# Mutations in a minibinder against [ribosomal protein bS18]-alanine N-acetyltransferase

Target, from an Acidobacteriota bacterium: MNGPGDSIVVERVSQPDPDDLAAIVALEADSFTNPWTPEALTTMLRSDITHLYVVRKQEHEIVGFCACWLIETELHINTLAVSSRYRRQGIATRLVRFVLEATGADKATLEVRRSNLAAIDLYEKLGFQATAVRERYYRNPDDDGLILWLNP

Starting binder, 94 residues: EGMTRFELNEEYFEIVEELLRIRADKSLTKEEKKAKILKQMDKLREIVDELHEINPDVDIDEIDPEFDKFMREGGSSKAALIELAMVIMRYIMR

The two are predicted to dock like this:
Amino acid sequence: MNGPGDSIVVERVSQPDPDDLAAIVALEADSFTNPWTPEALTTMLRSDITHLYVVRKQEHEIVGFCACWLIETELHINTLAVSSRYRRQGIATRLVRFVLEATGADKATLEVRRSNLAAIDLYEKLGFQATAVRERYYRNPDDDGLILWLNP
Amino acid sequence: EGMTRFELNEEYFEIVEELLRIRADKSLTKEEKKAKILKQMDKLREIVDELHEINPDVDIDEIDPEFDKFMREGGSSKAALIELAMVIMRYIMR
């Protein structure tokens, strides 16, 4: 519920209620072939260094999220997903930019499947650069991982 | 051995949080930090061993160098700590 013509709101969630958590778990499962387990997501979100950001449509529906670690001024994006129903609307870009601004991070990093060309293109347009390749980093299916950094 | 994935996840995040807290604690001497860090590193090694027992695909050859790097630097390097934590986290979160 922000500005005229925008039904999408990005916000930090400090204590996700059970409905929000269930939506995040579902979105993670729908977005990845080897998703983080519900238990792992729940445990990560309880950590003091973990920040959760969600994208809501119409004040209710979660259509994207970012779970990240903020360690001093370094942002480590652990998982980020946008609903397939809302892709190509700039939501992922808006989410990443919001998180960087809200945390005050001066550098950021994430890992992405080498075969995920769309994600790589999105992050490169945001200024991230590939700095390393980890062979066979991902499973189901097997894939290399690219380590991307913003401002390394 | 008998740890569930949930228990491993809980222990892992507690250890990482404690390592970060120890590193940042200005009230501790260098010697006190080292002792506390070594205790947490022993616990973290146990987590990795448990992960490897339940999932042989855990790549010890990827993890051990990060342990060695962090320990060689006396446990004071933020970059080395984060790299070690990130490598282990990929196996914890699956």

The site centers on the target's strand residues Trp69, Ile71 and His76, together with Trp36 and a helix bearing Thr43 and Met44. Around this largely nonpolar surface, the target presents acidic Glu72, Glu74 and Glu111 and an arginine-rich stretch from Arg134 to Arg139. The starting binder meets it with helices 1 and 4.

All structures and binding outcomes here are computational predictions, not experimental measurements. Below, residues belong to the binder unless identified as the target's.

## Step 1: F6L, L20Y and I82V

In helix 1, Phe6 rests on target Glu39 and Leu20 on target Ile49 and Ile71. In helix 4, Ile82 covers target Ile71 and His76. The triple mutant is expected to be a weaker binder than the starting design, which remains the current lead. Tyr20 keeps its neighbors, but Leu6 only grazes the surface and Val82 loses target Ile71. Reduced packing may be responsible, although the mutations cannot be judged separately.

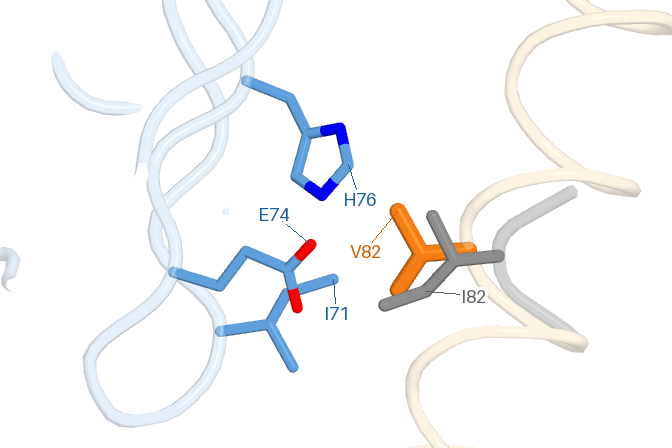
I82V beside target Ile71, Glu74 and His76, with the old side chain gray, the new one orange and target residues blue. In every panel, a dashed line is a polar contact in that particular model; the discussion ignores those that don't recur across predictions.

## Step 2: I82F

Ile82, against target Ile71 and His76, now changes alone to phenylalanine. The prediction is a weaker binder, and the mutation is dropped. No reliable pose emerges, so a poor fit for the rigid ring is only a possibility.

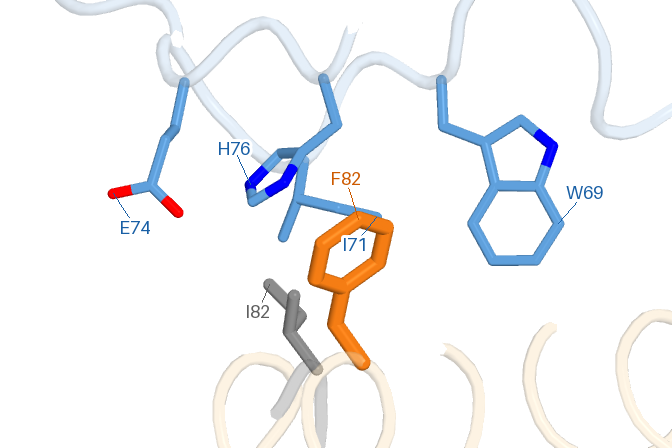
I82F with target Trp69, Ile71, Glu74 and His76.

## Step 3: I82N, R90I and R94S

Asparagine takes the same position. Also replaced are Arg90, which lies against target Tyr137 and hydrogen-bonds to it, and terminal Arg94, which has little contact. This variant is expected to be a much weaker binder than the current lead, and its placement is uncertain. Putting a polar group beside target Ile71 and removing the Arg90 hydrogen bond could both contribute.

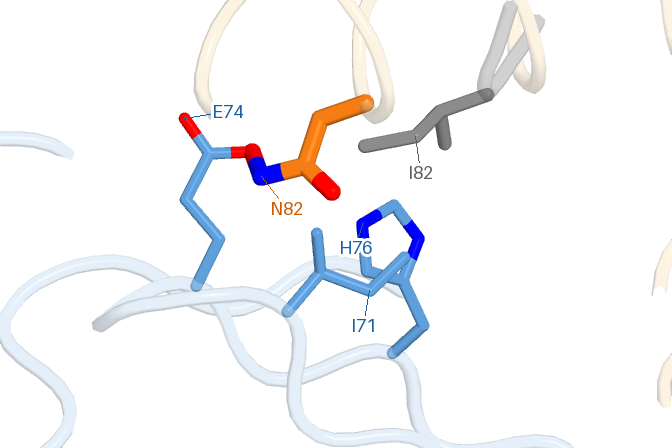
I82N with target Ile71, Glu74 and His76.

## Step 4: A85L

Ala85 in helix 4 sits against target Trp69. With leucine here, the design is expected to be a much stronger binder and becomes the current lead.

Leu85 itself makes no consistent target contact. Elsewhere, Val16 reaches target Ile49, Met89 reaches target Met44, and Met93 forms a backbone-to-backbone hydrogen bond with target Thr37, while Phe6 and Glu10 lose contacts. The larger side chain may act indirectly, adjusting how the helices sit on the site.

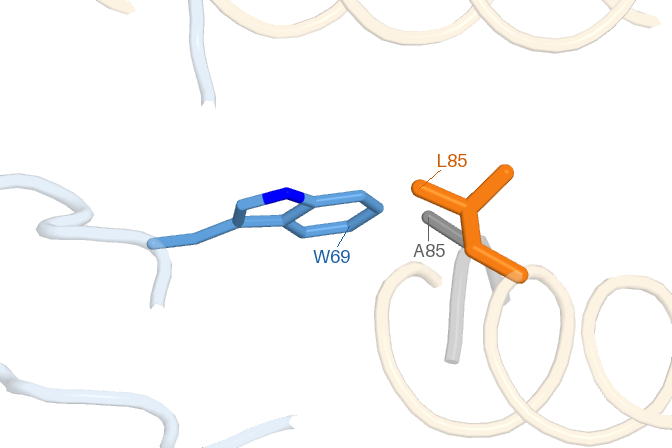
A85L with target Trp69.

## Step 5: L20M, M89E and M93P

Leu20 touches target Ile71. In helix 4, Met89 lies among target Trp36, Met44, Trp69 and Asn78, while Met93 meets target Trp36, Ala40, Leu41 and Met44 besides making its backbone bond. A much weaker binder is expected, and the current lead stands. The pose is unresolved, but the chemistry suggests two costs: glutamate brings charge into a mostly nonpolar pocket, and proline disrupts helices and lacks a backbone NH.

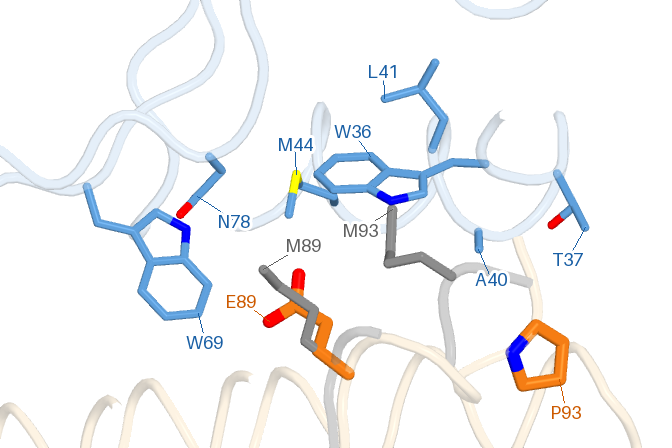
M89E and M93P, laid onto the earlier pose, with target Trp36, Thr37, Ala40, Leu41, Met44, Trp69 and Asn78.

## Step 6: F13Q, D59N and Y91R

Phe13 in helix 1 spans target Thr43, Met44, Ser47 and Trp69. Loop residue Asp59 forms a salt bridge with target Arg139, which Tyr91 only brushes. The combination is expected to be a much weaker binder and is set aside.

The pose shifts. Gln13 retains only target Thr43 and Met44, and Glu17 loses its hydrogen bonds. Asn59 bonds to the backbone of target Arg136 and Arg91 to target Tyr137, apparently without making up for the losses.

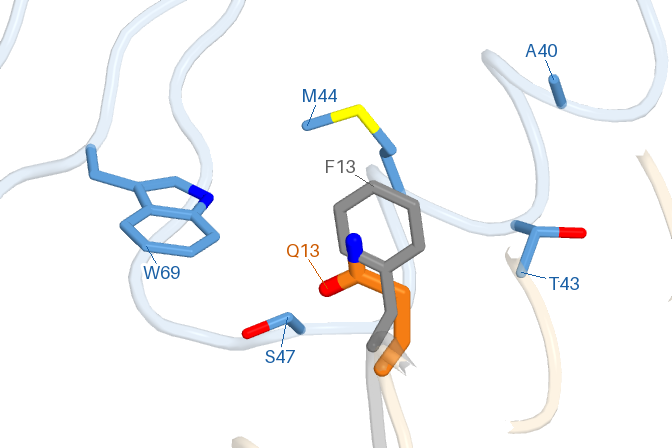
F13Q with target Ala40, Thr43, Met44, Ser47 and Trp69.

## Step 7: F13N

Phe13, which bridges the target's helix and its Trp69, is replaced on its own. Asparagine is expected to give a weaker binder, so phenylalanine stays. Asn13 touches only target Ser47, suggesting that a small polar residue cannot cover this broad patch.

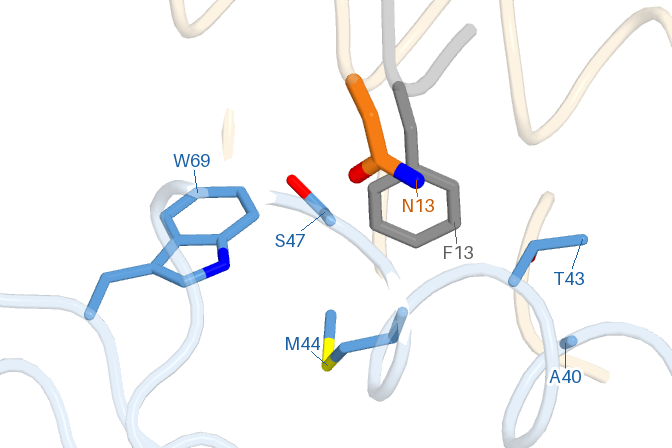
F13N with target Ala40, Thr43, Met44, Ser47 and Trp69.

## Step 8: E83A

Glu83 in helix 4 makes only marginal contact with target Arg134 in the current lead. The alanine variant is expected to bind about as well and is not adopted. Ala83 is similarly peripheral, implying that the glutamate contributes little in this design.

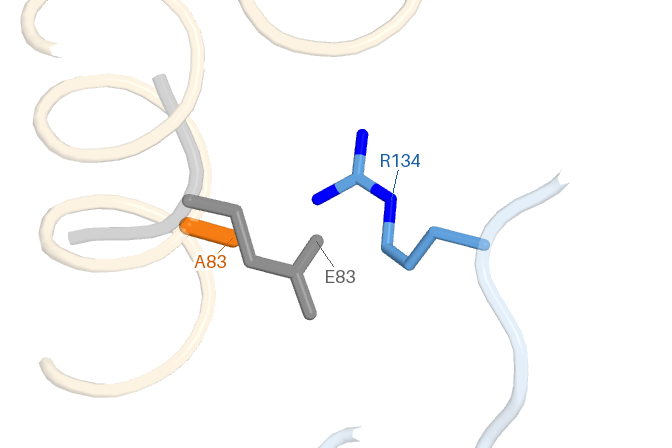
E83A with target Arg134.

## Step 9: Y12M, E62Q and I82V

Tyr12 in helix 1 grazes target Trp69, Glu62 in helix 3 skirts the target's arginine-rich loop, and Ile82 covers target Ile71 and His76. Together the mutations are expected to produce a much weaker binder, and none is kept. Gln62 bonds to the backbone of target Glu135, but Met12 has no stable contact, Val82 again loses target Ile71, and helix 1 gives up some packing. The cost cannot be assigned to one change.

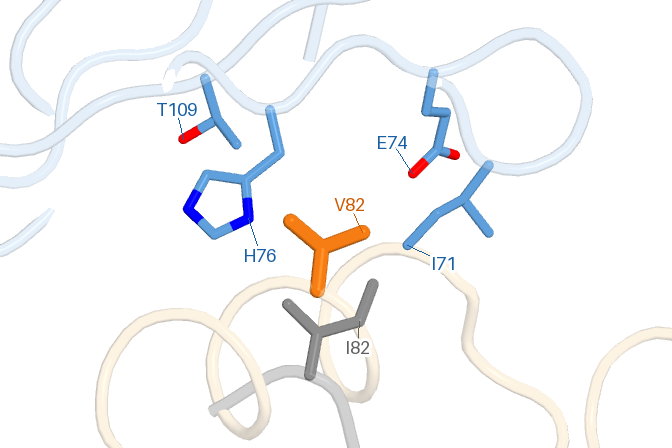
I82V with target Ile71, Glu74, His76 and Thr109.

## Step 10: F13E

Glutamate replaces the ring that lies on target Thr43, Met44, Ser47 and Trp69. Relative to the current lead, this is expected to be a much weaker binder, with no dependable pose. As with glutamine and asparagine, lost aromatic packing is a likely cause, and burying a charge may add to it.

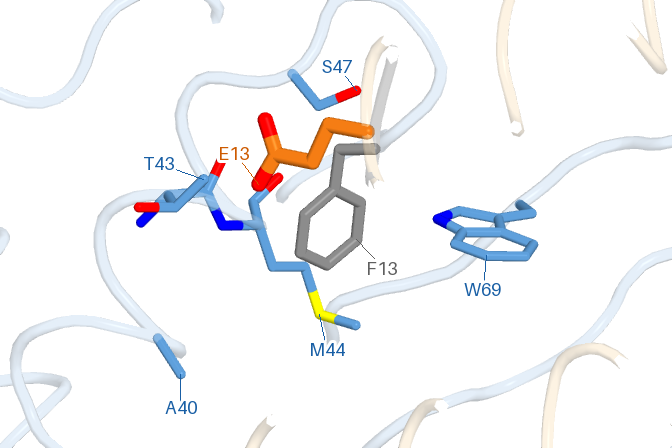
F13E, laid onto the earlier pose, with target Ala40, Thr43, Met44, Ser47 and Trp69.

## Step 11: E83Q

Glu83, at the edge of target Arg134, becomes its neutral amide. Predicted binding is essentially unchanged, and the current lead is retained. Gln83 rests against that arginine and hydrogen-bonds to it, so an added bond need not improve a design, perhaps because water competes for it.

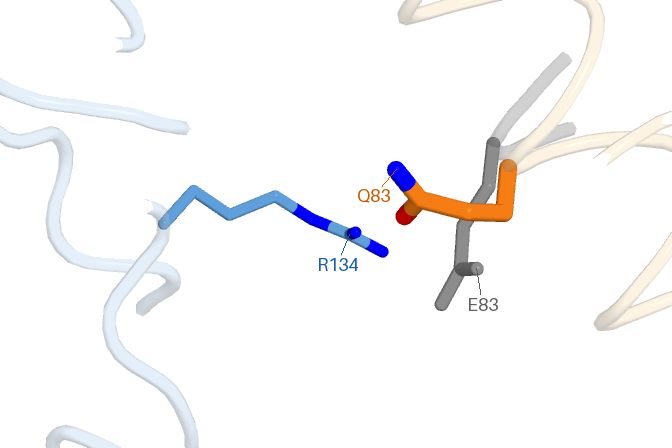
E83Q with target Arg134.

## Step 12: M86K

Met86 in helix 4 leans on target Trp69. The lysine variant is expected to be a stronger binder, and M86K joins A85L in the current lead.

Lys86 forms a salt bridge with target Glu111 and a hydrogen bond with target His76. Leu85 now meets target Trp69, while Phe13 loses that contact. Lysine probably suits the boundary of the nonpolar patch because its long hydrocarbon stem carries a positive charge out to an acidic partner.

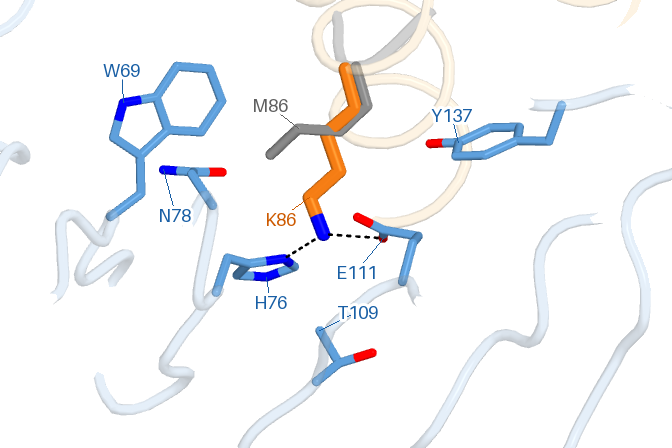
M86K with target Trp69, His76, Asn78, Thr109, Glu111 and Tyr137.

## Step 13: Y12Q, K78R and Y91F

Lys78 in helix 4 pairs with target Glu72 and Glu74. Tyr12 lightly touches target Trp69, and Tyr91 has no regular partner. The result is expected to be a much weaker binder and is discarded. It docks differently, with Arg78 paired to target Asp48 and neither Gln12 nor Phe91 steadily engaged. Keeping the positive charge does not preserve the original salt bridges here, although the loss of Tyr12 could also be responsible.

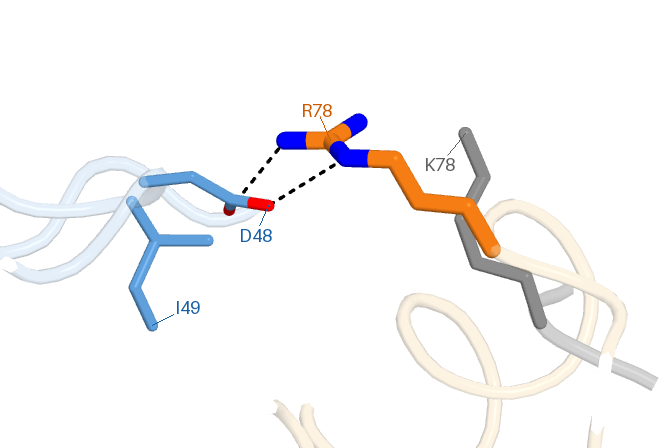
K78R, with the old binder laid onto the new pose, near target Asp48 and Ile49.

## Step 14: Y12E, V16S and E17Y

Along helix 1, Tyr12 and Val16 brush target Trp69 and Ile49 respectively, while Glu17 hydrogen-bonds to target Ser47 and the backbone of target Asp48. A much weaker binder is expected, leaving the current lead in place. In a different pose, Tyr17 lies on target Ile49, Trp69 and Ile71, Ser16 meets target Trp69, and Glu12 has no steady partner. The new packing seemingly cannot replace the original arrangement.

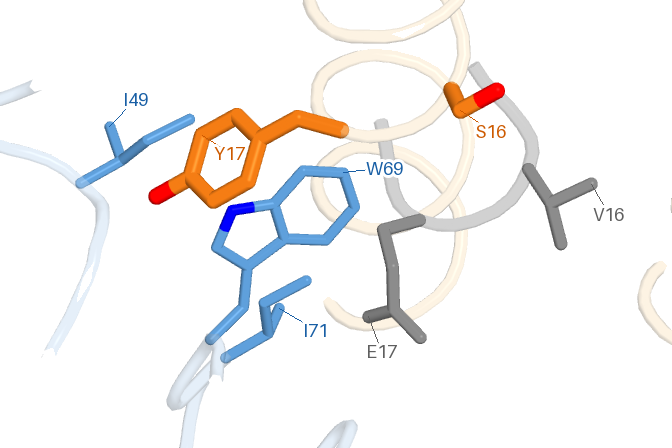
E17Y and V16S, with the old binder laid onto the new pose, near target Ile49, Trp69 and Ile71.

## Step 15: I82R, M89L and R94T

Ile82 contacts target Ile71 and His76, Met89 contacts target Met44, Trp69 and Asn78, and Arg94 rests on target Asn34. This design is expected to be a weaker binder and is not carried forward. Arg82 gains a salt bridge with target Glu74 and reaches target Trp149, but leaves target Ile71. Leu89 loses target Asn78, and Thr94 makes only glancing contacts. The lost packing may outweigh the new charge pair.

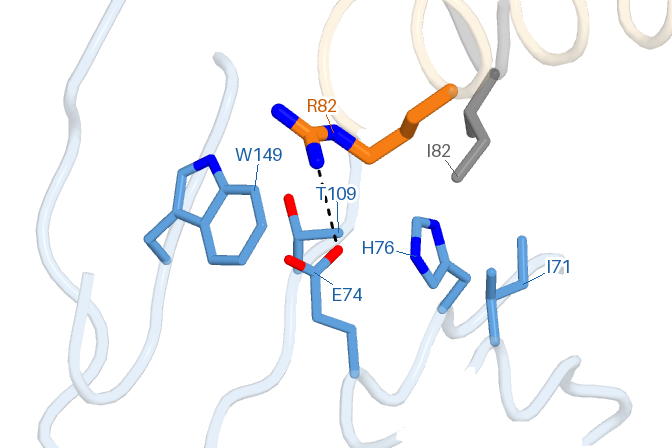
I82R with target Ile71, Glu74, His76, Thr109 and Trp149.

## Step 16: E17D, E62R and E83D

Glu17 hydrogen-bonds to target Ser47 and the backbone of target Asp48, whereas Glu62 and Glu83 scarcely reach target Tyr137 and Arg134 respectively. The variant is expected to be a stronger binder, and all three mutations enter the current lead.

Asp17 preserves the hydrogen bonds and adds packing against target Asp48, despite their like charges. Asp83 forms a salt bridge with target Arg134. Arg62 bonds to the backbone of target Arg136, although it lies near the positive charges of target Arg136 and Arg139. The shorter acids may fit their partners better, but no mutation's contribution is isolated.

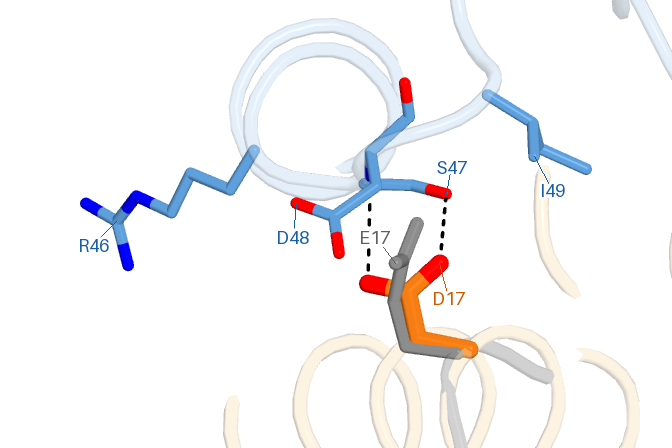
E17D with target Arg46, Ser47, Asp48 and Ile49.

## Step 17: R90K

Arg90 lies across target Tyr137 and Tyr138. With lysine, the design is expected to be a comparable binder, and arginine is retained. Lys90 keeps only target Tyr137, suggesting that contact with the other tyrosine adds little.

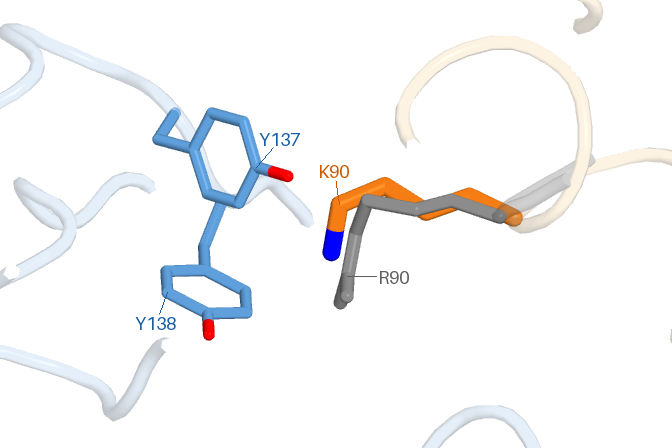
R90K with target Tyr137 and Tyr138.

## Step 18: Y12M

Tyr12, in only slight contact with target Trp69, changes alone to methionine. The mutant is expected to be a much weaker binder and is rejected. Met12 has no stable target contact. Phe6, Val16 and Leu20 lose packing, while Tyr91 and Met93 gain contacts. Tyr12's own contact does not explain so large an effect. It may support the fold or position of helix 1, which would also fit the poor predictions for every combination that replaces it.

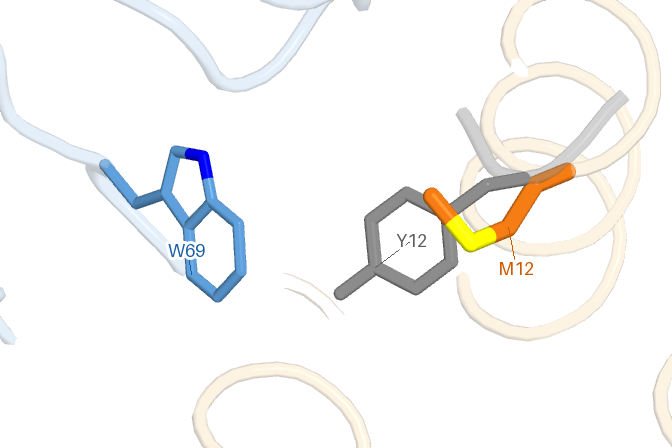
Y12M with target Trp69.

## The final design

The best design comes from step 16. It carries E17D, E62R, E83D, A85L and M86K, has a confidently modeled interface, and is expected to be a much stronger binder than the starting design.

Final sequence: EGMTRFELNEEYFEIVDELLRIRADKSLTKEEKKAKILKQMDKLREIVDELHEINPDVDIDRIDPEFDKFMREGGSSKAALIDLLKVIMRYIMR

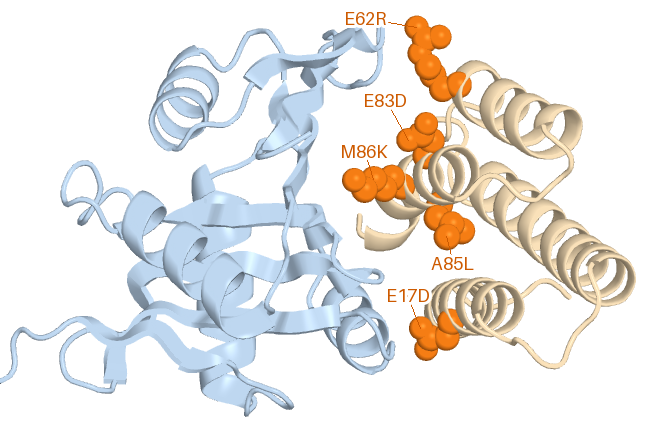
The final complex, with the target pale blue, the binder pale orange and side chains that differ from the start as orange spheres.

## What this target wants from a binder

The predictions favor a hydrophobic center built from helices 1 and 4. Aromatic Phe13 covers target Thr43 and Met44, Val16 and Leu20 lie along target Trp69, Ile49 and Ile71, and Ile82 fits against target Ile71 and His76. Flexible Met89 and Met93 fill the surface around target Trp36, Met44 and Trp69. Leucine at 85 and tyrosine at 12 matter more than their direct contacts suggest.

Around this center, the models favor lysine at 86 for target Glu111 and retain Lys78 for target Glu72 and Glu74. Aspartates at 17 and 83 and arginine at 62 are favored as a set. Position 83 also tolerates alanine or glutamine in place of glutamate, and position 90 accepts lysine.

The predictions argue against polar or charged residues at 13 and against replacing Tyr12 or Ile82. On the less direct evidence of combined mutations, they also discourage a charge at 89 and proline at 93.